Student: The target is a DUF2442 domain-containing protein from unclassified Bacteroidota: MNENDYKPVAVTSVKTLDDYKIELTFDDGCTKIVDLKPLLNKSITEPLKKPDYFSQVKIDNFGGIYWPNTYDICPDFLRYYI

The starting antibody Fv, numbered sequentially along each chain, is: VH: QVQLQESGPGLVKPSETLSLTCTVSGGSISSFNYLWGWIRQPPGKGLEWIGSIRYNGRANYNPSLKSRVTISVDTSKNQFSLKMNSMTAADTAVYYCARIDSHDPLGGGLSIRGAFAYWGQGTLVTVSS VL: QSALTQPPSVSGAPGQRVAISCTGSSANLNDDNLVHWYQQLPRTAPKLLIYGNNERPSGVPDRFSGSQSGTSASLVITGLQPEDEADYFCQSLVFEEEAEVFGTGTKVTVL

Computed backbone of the complex, before any changes:
């Protein structure tokens, strides 16, 4: 992963959709739908498979997203690598 | 191997502003896998997190200090900085900078949170007239 | 501001086992948190000792171990050595405030 090729970003809004998708807006103005289903394959991501838990996603002060069990996803990954 | 070095004045007058800089060498501050933090320790006492910053310029602060603290990053100099206003004798402490390493057993998602894995040597700041 | 409580001191003879507790409210320490531990030798910067409740960084001997359950975490040192005489701090994240919180610290004395 070449971190120097891309401008750093932050998530500014997140909305959960059906089927483990999320709609994101970034501080560079991009709006994007991301499918998180391929990431839900570890013990820490098992709670995310439940819709009520999945919808508890929040934006942290650094511009990433996270869930109550401390699972988090970096904003640059969401913007450029998924 | 990454190294962190604090620099700044060792003496600050009451009510004035502390300014410290952490210079990062042996690695890049512009990595999305890390956060960069400031921690302080009054002599003979415990550790207190001041705040952390991501290289995108977004910072998070200890709620008890937030009103008088600003952390910033200068990616062109491979540095991050701390400003703390309205210093008092209670702010006398050793100030450390540190890199927060991601704890991401999941792959692909790349957590930006983790433990303070690398620390600077620390710099004593005394607040005295 | 410390929300995690540790005993001020523990002691043991060389070869013995000591345990350091780290306790907090459910907001500060729970089954969803990760707890990290730091060793601070006299007049030095802290050093990461245990991360993610129970993981050892490269170079940390296996006589150091960590665990977490409920509102409590523990650092155990087996086979206590003279060089283990240091201050030890736990640390967690309070997610509601996104605040990093250190424990009050424990001085380990080797008799």
């Amino acid at each position: 992963m070449n971190e120097n090729d891309y401008k750093p970003v932050a998530v500014t809004s997140v909305k959960t959709l059906d089927d483990y998708k999320i709609e994101l807006t970034f501080d560079d103005g991009c709006t994007k739908i991301v499918d998180l289903k391929p990431l839900l394959n570890k013990s820490i991501t098992e709670p995310l498979k439940k819709p009520d838990y999945f919808s508890q996603v929040k934006i942290d002060n650094f511009g990433g997203i996270y869930w109550p069990n401390t699972y988090d996803i970096c904003p640059d990954f969401l913007r450029y690598y998924i | 191997q990454v190294q962190l070095q604090e620099s700044g004045p060792g003496l600050v007058k009451p009510s004035e502003t502390l300014s410290l800089t952490c210079t990062v060498s042996g690695g890049s501050i512009s990595s999305f896998n890390y956060l960069w933090g400031w921690i302080r320790q009054p002599p003979g006492k415990g550790l207190e997190w001041i705040g952390s910053i991501r290289y995108n310029g977004r910072a998070n602060y200890n709620p008890s200090l937030k009103s008088r603290v600003t952390i910033s990053v200068d990616t062109s100099k491979n540095q991050f900085s701390l400003k703390m206003n309205s210093m008092t004798a209670a702010d006398t402490a050793v100030y450390y900078c540190a890199r927060i390493d991601s704890h991401d057993p999941l792959g692909g998602g790349l957590s930006i949170r983790g433990a303070f894995a690398y620390w600077g040597q620390g710099t004593l700041v005394t607040v005295s007239s | 501001q410390s929300a995690l409580t540790q005993p001020p001191s523990v002691s043991g003879a060389p070869g013995q086992r000591v345990a350091i507790s780290c306790t907090g409210s459910s907001a500060n320490l729970n089954d969803d948190n990760l707890v990290h531990w730091y060793q601070q030798l006299p007049r030095t910067a802290p050093k990461l000792l245990i991360y993610g409740n129970n993981e050892r960084p490269s170079g940390v001997p296996d006589r150091f171990s960590g665990s977490q359950s409920g509102t409590s975490a523990s650092l155990v040192i087996t086979g206590l050595q003279p060089e283990d005489e240091a201050d030890y701090f736990c640390q967690s994240l309070v997610f509601e405030e996104e605040a990093e919180v250190f424990g009050t610290g424990t001085k380990v004395t080797v008799l």

Nothing here is measured; all structures and effects on binding are predictions.

Heavy-chain R58 rests against target A10 and F62, and light-chain F95 against target Y66. What do heavy-chain R58T and light-chain F95L do to affinity?

Tutor: They raise predicted affinity, so both carry forward. Heavy-chain T58 contacts target N61 and F62, and the neighboring heavy-chain A59 backbone gains a hydrogen bond to N61. Light-chain L95 still meets target Y66. Smaller side chains may settle more easily here, though neither change can be credited alone.

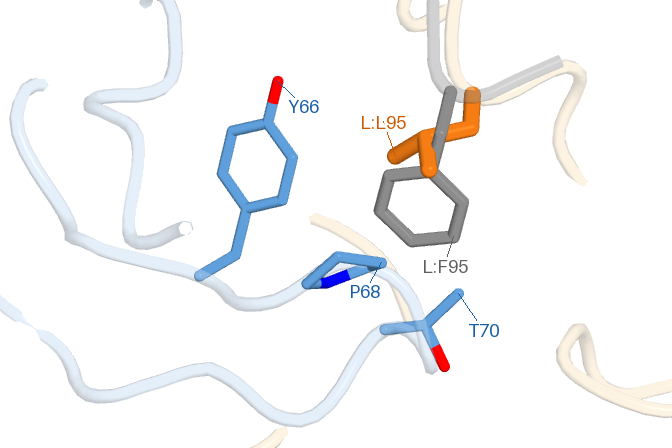
Light-chain F95L beside target Y66, P68 and T70, with the old side chain gray, the new one orange and target residues blue. In every panel, a dashed line is a polar contact in that particular model; a bond that most other predictions lack is treated as absent in the text.

Student: Heavy-chain N60 hydrogen-bonds to target N61 and touches F62, while heavy-chain R113 touches target T70. Do N60M and R113T raise, lower or preserve binding?

Tutor: They lower predicted binding sharply. No reliable pose emerges, so losing the polar partner for target N61 is only a possible cause.

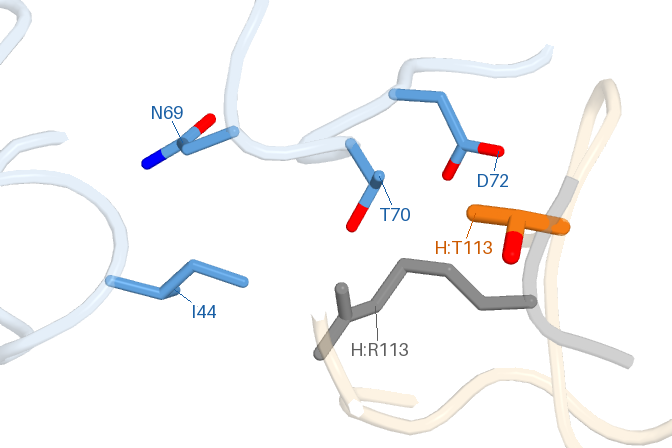
Heavy-chain R113T with target I44, N69, T70 and D72.

Student: Heavy-chain T58 and N60 both contact target N61 and F62. Assume T58Y and N60S are introduced. Is binding predicted to drop?

Tutor: No, it's predicted to rise, making this the running best. Heavy-chain Y58 lies against target A10 and F62 and hydrogen-bonds to D27, while heavy-chain S60 keeps the bond to target N61. Tyrosine plausibly suits this spot by covering a nonpolar patch while its hydroxyl reaches a carboxylate.

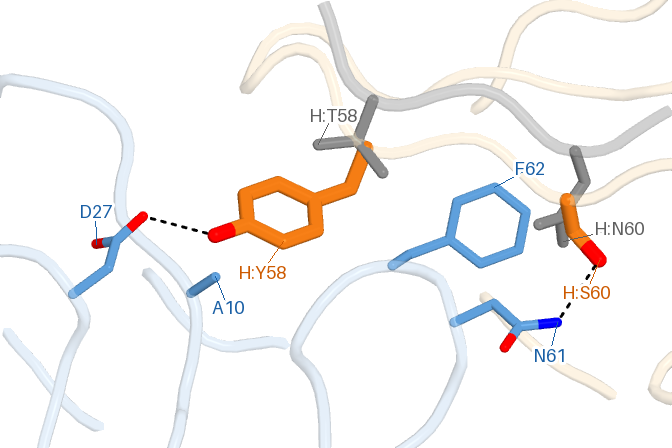
Heavy-chain T58Y and N60S with target A10, D27, N61 and F62.

Student: Heavy-chain S60 and light-chain E98 both hydrogen-bond to target N61, and the glutamate sits near the like-charged target D60. Claim: heavy-chain S60M with light-chain E98K beats the running best. Agree or disagree?

Tutor: Disagree; predicted binding is far worse. Heavy-chain M60 touches target N61 and F62 without the hydrogen bond, and light-chain K98 finds no lasting contact. Losing the bonds to target N61 probably outweighs any relief from charge repulsion.

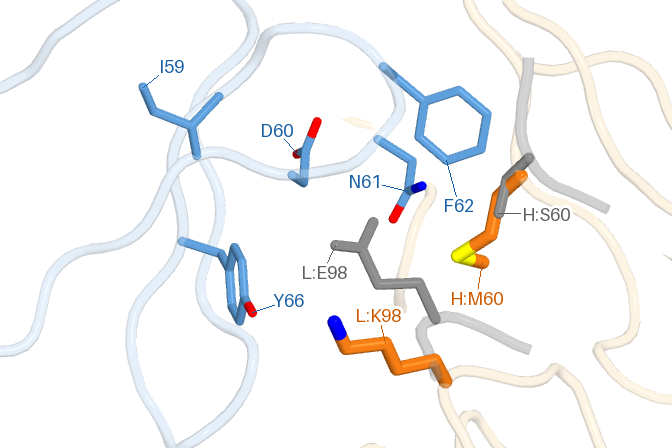
Light-chain E98K and heavy-chain S60M with target D60, N61, F62 and Y66.

Student: Heavy-chain S60 bonds to target N61, and heavy-chain R113 now lies against target I44 and T70. Is the binder worse after S60T and R113P?

Tutor: Yes, much worse in the prediction, with no trustworthy pose to explain it. Threonine's branching might crowd its site, or proline might distort CDR-H3.

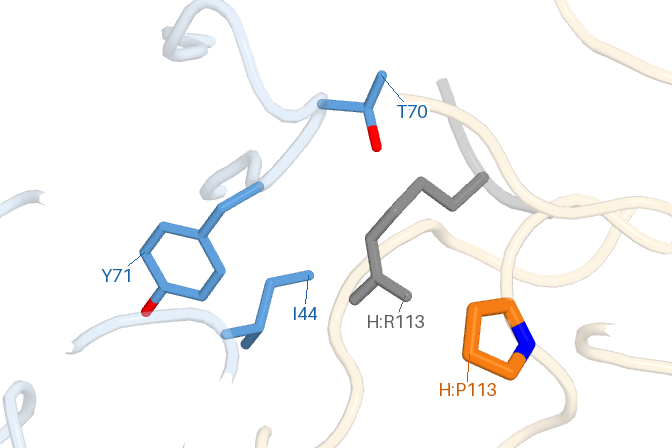
Heavy-chain R113P laid onto the earlier design's pose, with target I44, T70 and Y71.

Student: Heavy-chain G107 has no stable contact; light-chain D32 touches target N69 and bonds through its backbone to T70. Is binding diminished with heavy-chain G107M and light-chain D32H?

Tutor: Yes, predicted binding is diminished. Heavy-chain M107 reaches target F77, and light-chain H32 keeps the aspartate's contacts. However, heavy-chain F32 loses target C74 and Y81 amid other shifts, so the cost may lie in rearrangement elsewhere.

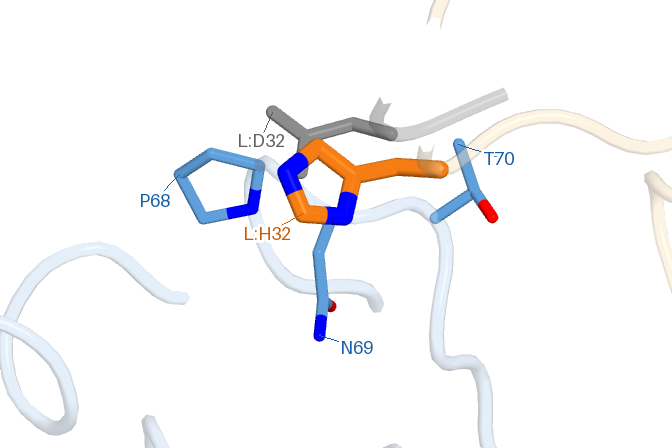
Light-chain D32H with target P68, N69 and T70.

Student: Heavy-chain F32 contacts target E3, C74, D76 and Y81, while heavy-chain G107 remains unengaged. What do F32M and G107N do to affinity?

Tutor: They raise computed affinity, and both join the running best. Heavy-chain M32 keeps target C74, D76 and Y81, while heavy-chain N107 only grazes target L39, K42 and F77. Flexible methionine may fit better than a rigid ring, but the contacts don't clearly explain the gain.

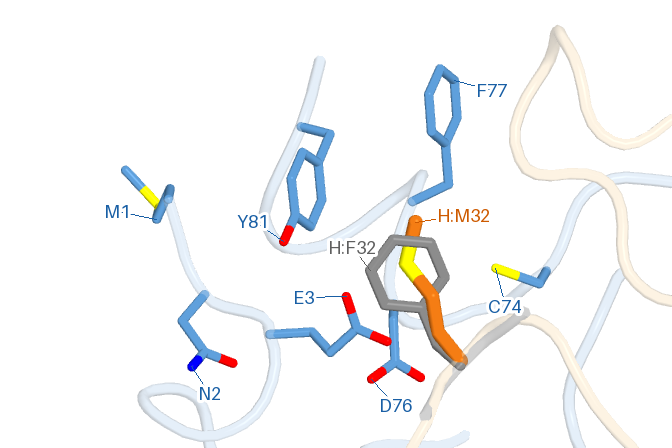
Heavy-chain F32M with target E3, C74, D76, F77 and Y81.

Student: Heavy-chain N56 touches target P8 and bonds to the backbone of V9 and F62. Heavy-chain R113 touches target I44 and now hydrogen-bonds to T70. Do N56S and R113H raise, lower or preserve binding?

Tutor: They lower it in the model. Heavy-chain S56 still touches target P8, and heavy-chain H113 target T70, but those hydrogen bonds vanish. Both replacements may be too short to make them.

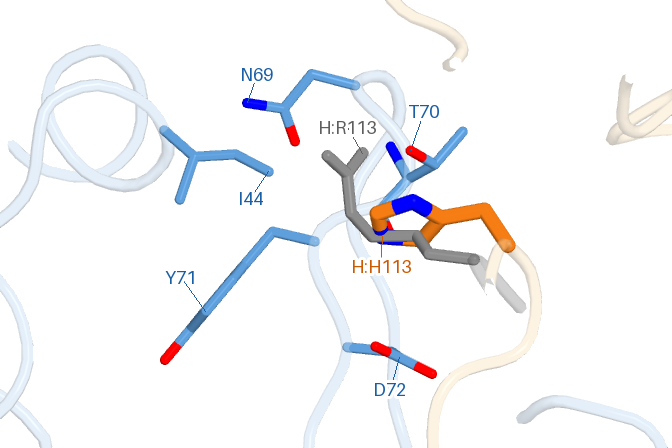
Heavy-chain R113H with target I44, T70, Y71 and D72.

Student: Heavy-chain S52 touches target F62, and light-chain D32 engages target N69 and T70. With heavy-chain S52T and light-chain D32H, is binding predicted to drop?

Tutor: Yes, it's predicted to drop steeply. Heavy-chain T52 keeps its contact, but light-chain H32 loses the backbone bond to target T70. Heavy-chain R113 gains a salt bridge to target D72, while heavy-chain D104 loses one to target K42 and heavy-chain S111 loses its backbone bond to target D72. This suggests an unfavorable shift of CDR-H3.

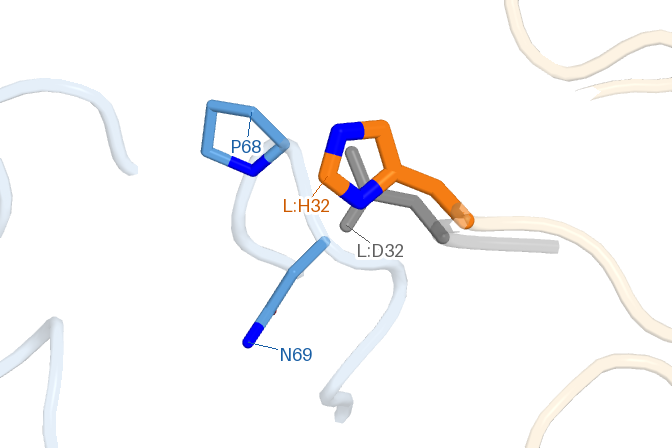
Light-chain D32H with target P68 and N69.

Student: Heavy-chain Y58 bonds to target D27. Heavy-chain I112 nestles among target D60, Y66, T70 and D72, its backbone bonding to D72. Claim: Y58H with I112P binds better. Agree or disagree?

Tutor: Disagree; it's expected to bind far worse. Heavy-chain H58 keeps target A10 and F62 but loses D27, and heavy-chain P112 holds no steady contact. Histidine's shorter reach and proline's rigid backbone, which lacks an NH, could both contribute.

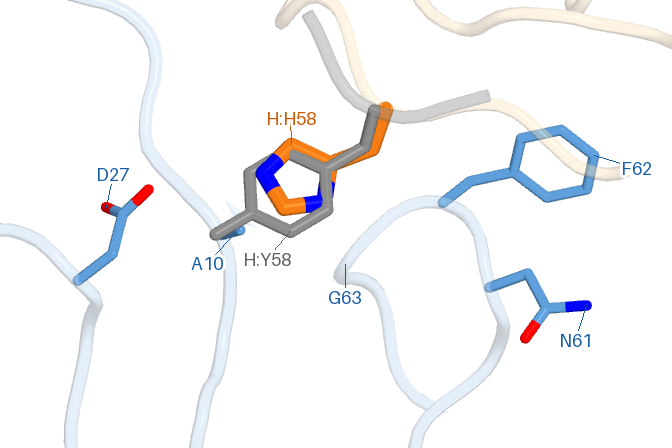
Heavy-chain Y58H with target A10, D27, N61 and F62.

Student: Heavy-chain Y58 spans target A10, D27 and F62, and light-chain D32 meets target N69 and T70. Is the binder worse after heavy-chain Y58V and light-chain D32N?

Tutor: Yes, predicted binding is far weaker. Valine lacks tyrosine's reach and hydroxyl, but the pose is too uncertain to establish a cause.

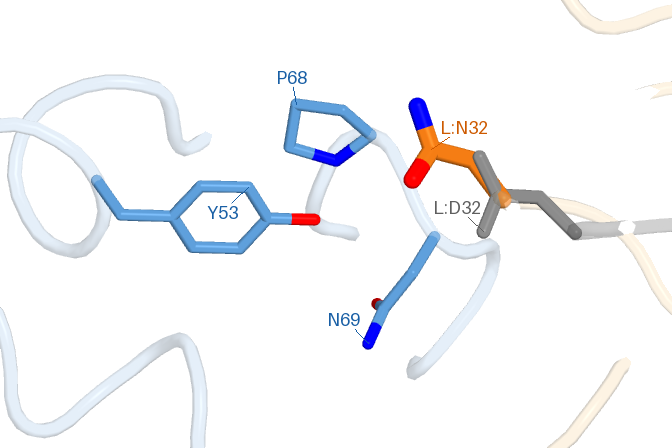
Light-chain D32N with target Y53, P68 and N69.

Student: Heavy-chain A59 only brushes target N61 and F62, as heavy-chain L110 does target D72 and I73. Is binding diminished with A59Q and L110H?

Tutor: Yes, greatly, according to the model. There is no dependable pose to say why, but light contact evidently doesn't guarantee freedom to substitute.

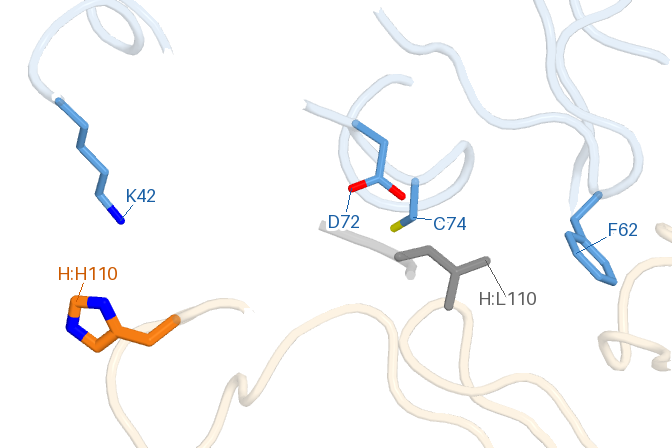
Heavy-chain L110H laid onto the earlier design's pose, with target K42, F62, D72 and C74.

Student: Heavy-chain N107 skims target L39, K42 and F77, and heavy-chain R113 holds target I44 and T70. What do N107Y and R113Y do to affinity?

Tutor: They reduce predicted affinity severely. Two bulky rings might crowd CDR-H3, although the variant cannot be placed with confidence.

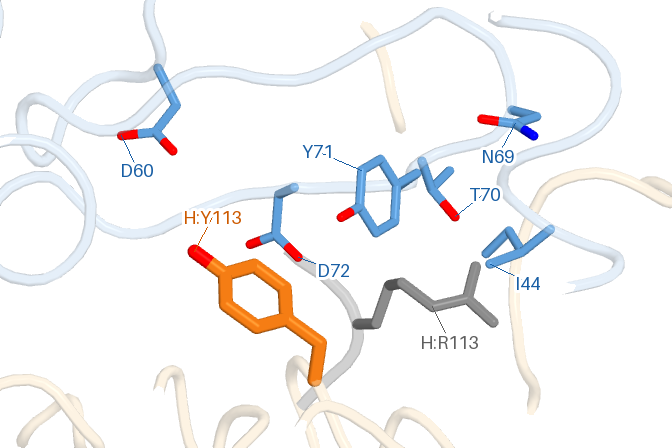
Heavy-chain R113Y laid onto the earlier design's pose, with target I44, D60, T70 and D72.

Student: Heavy-chain Y55 touches target P8 and hydrogen-bonds to D76, while light-chain L95 covers target Y66, P68 and T70. Consider heavy-chain Y55G with light-chain L95G. Does it raise, lower or preserve binding?

Tutor: It lowers modelled binding greatly. Heavy-chain G55 scarcely reaches target P8, and light-chain G95 has no persistent contact. Glycine probably leaves gaps and loosens both loops.

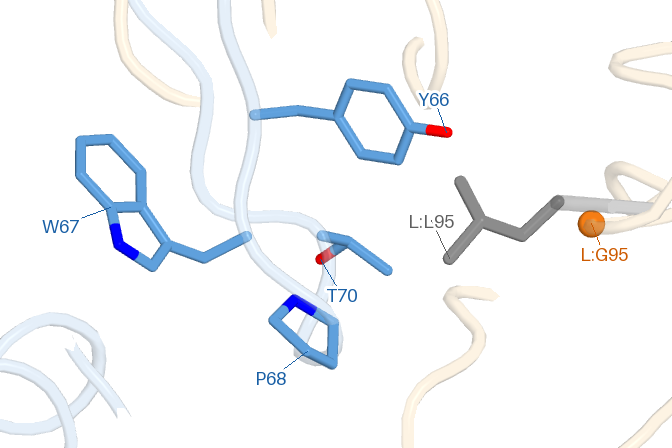
Light-chain L95G with target Y66, W67, P68 and T70.

Student: Heavy-chain S30 grazes target E3 and N4, and light-chain L95 sits on target Y66, P68 and T70. Assuming heavy-chain S30I and light-chain L95V, is binding predicted to drop?

Tutor: Yes, it's predicted to drop. Heavy-chain I30 remains peripheral, and light-chain V95 retains only target Y66. Valine seems too short to cover the patch, and contacts gained elsewhere apparently don't compensate.

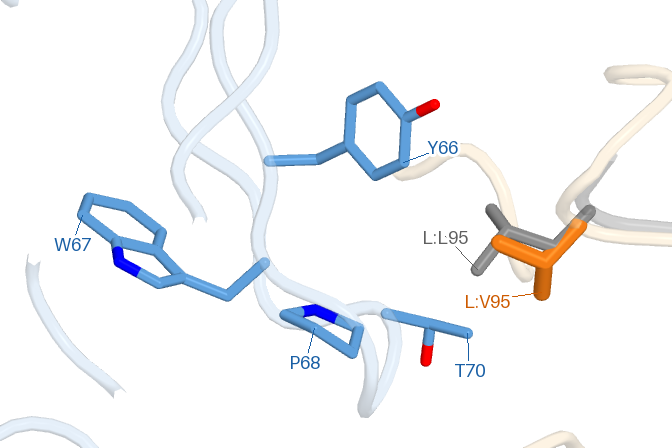
Light-chain L95V with target Y66, W67, P68 and T70.

Student: Light-chain L95 covers that same patch, and light-chain E98 bonds to the backbone of target N61 beside acidic D60. Claim: L95Y with E98Q beats the running best. Agree or disagree?

Tutor: Disagree; predicted binding is worse. Light-chain Y95 contacts target Y66, W67 and P68, while light-chain Q98 keeps the backbone bond and adds a hydrogen bond to target Y66. Both light-chain Y95 and heavy-chain I112 miss target T70, which may matter, but the contacts explain this poorly.

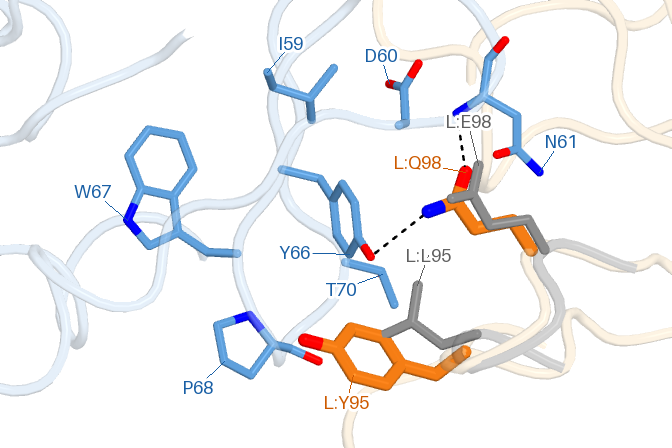
Light-chain L95Y and E98Q with target D60, N61, Y66, W67, P68 and T70.

Student: Which design is best overall?

Tutor: The one carrying heavy-chain F32M, R58Y, N60S and G107N with light-chain F95L, predicted to bind far better than the start: VH: QVQLQESGPGLVKPSETLSLTCTVSGGSISSMNYLWGWIRQPPGKGLEWIGSIRYNGYASYNPSLKSRVTISVDTSKNQFSLKMNSMTAADTAVYYCARIDSHDPLNGGLSIRGAFAYWGQGTLVTVSS VL: QSALTQPPSVSGAPGQRVAISCTGSSANLNDDNLVHWYQQLPRTAPKLLIYGNNERPSGVPDRFSGSQSGTSASLVITGLQPEDEADYFCQSLVLEEEAEVFGTGTKVTVL

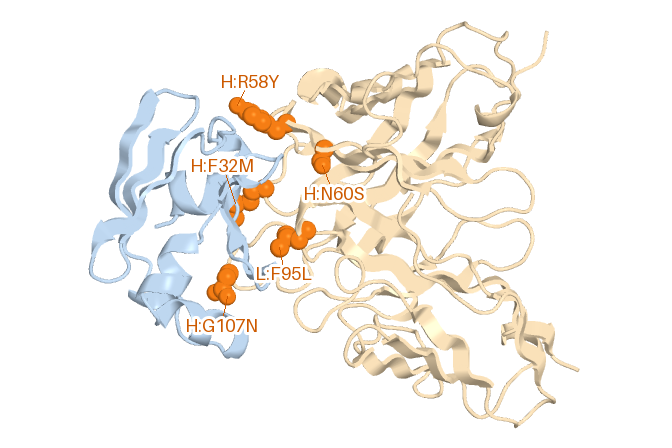
The final complex, with the target pale blue, the binder pale orange and side chains that differ from the start as orange spheres.

Student: What does this target want from a binder?

Tutor: Because the changes come in pairs, individual preferences are inferences. The predictions favor a heavy-chain CDR-H2 that surrounds target F62 and supplies well-placed polar groups. Heavy-chain R54 and Y55 engage target D76, heavy-chain N56 bonds to the target backbone, heavy-chain Y58 reaches target D27, and small, polar heavy-chain S60 bonds to target N61.

They also favor medium-sized nonpolar side chains: heavy-chain M32 against target C74 and Y81, and heavy-chain I112 and light-chain L95 against target Y66 and T70. Heavy-chain R113 and light-chain D32 and E98 look worth keeping, since every variant replacing one fares worse.

They disfavor proline at heavy-chain 112 or 113, methionine at heavy-chain 60, trimming contact residues to glycine, and giving up hydrogen bonds for an apparently better charge match.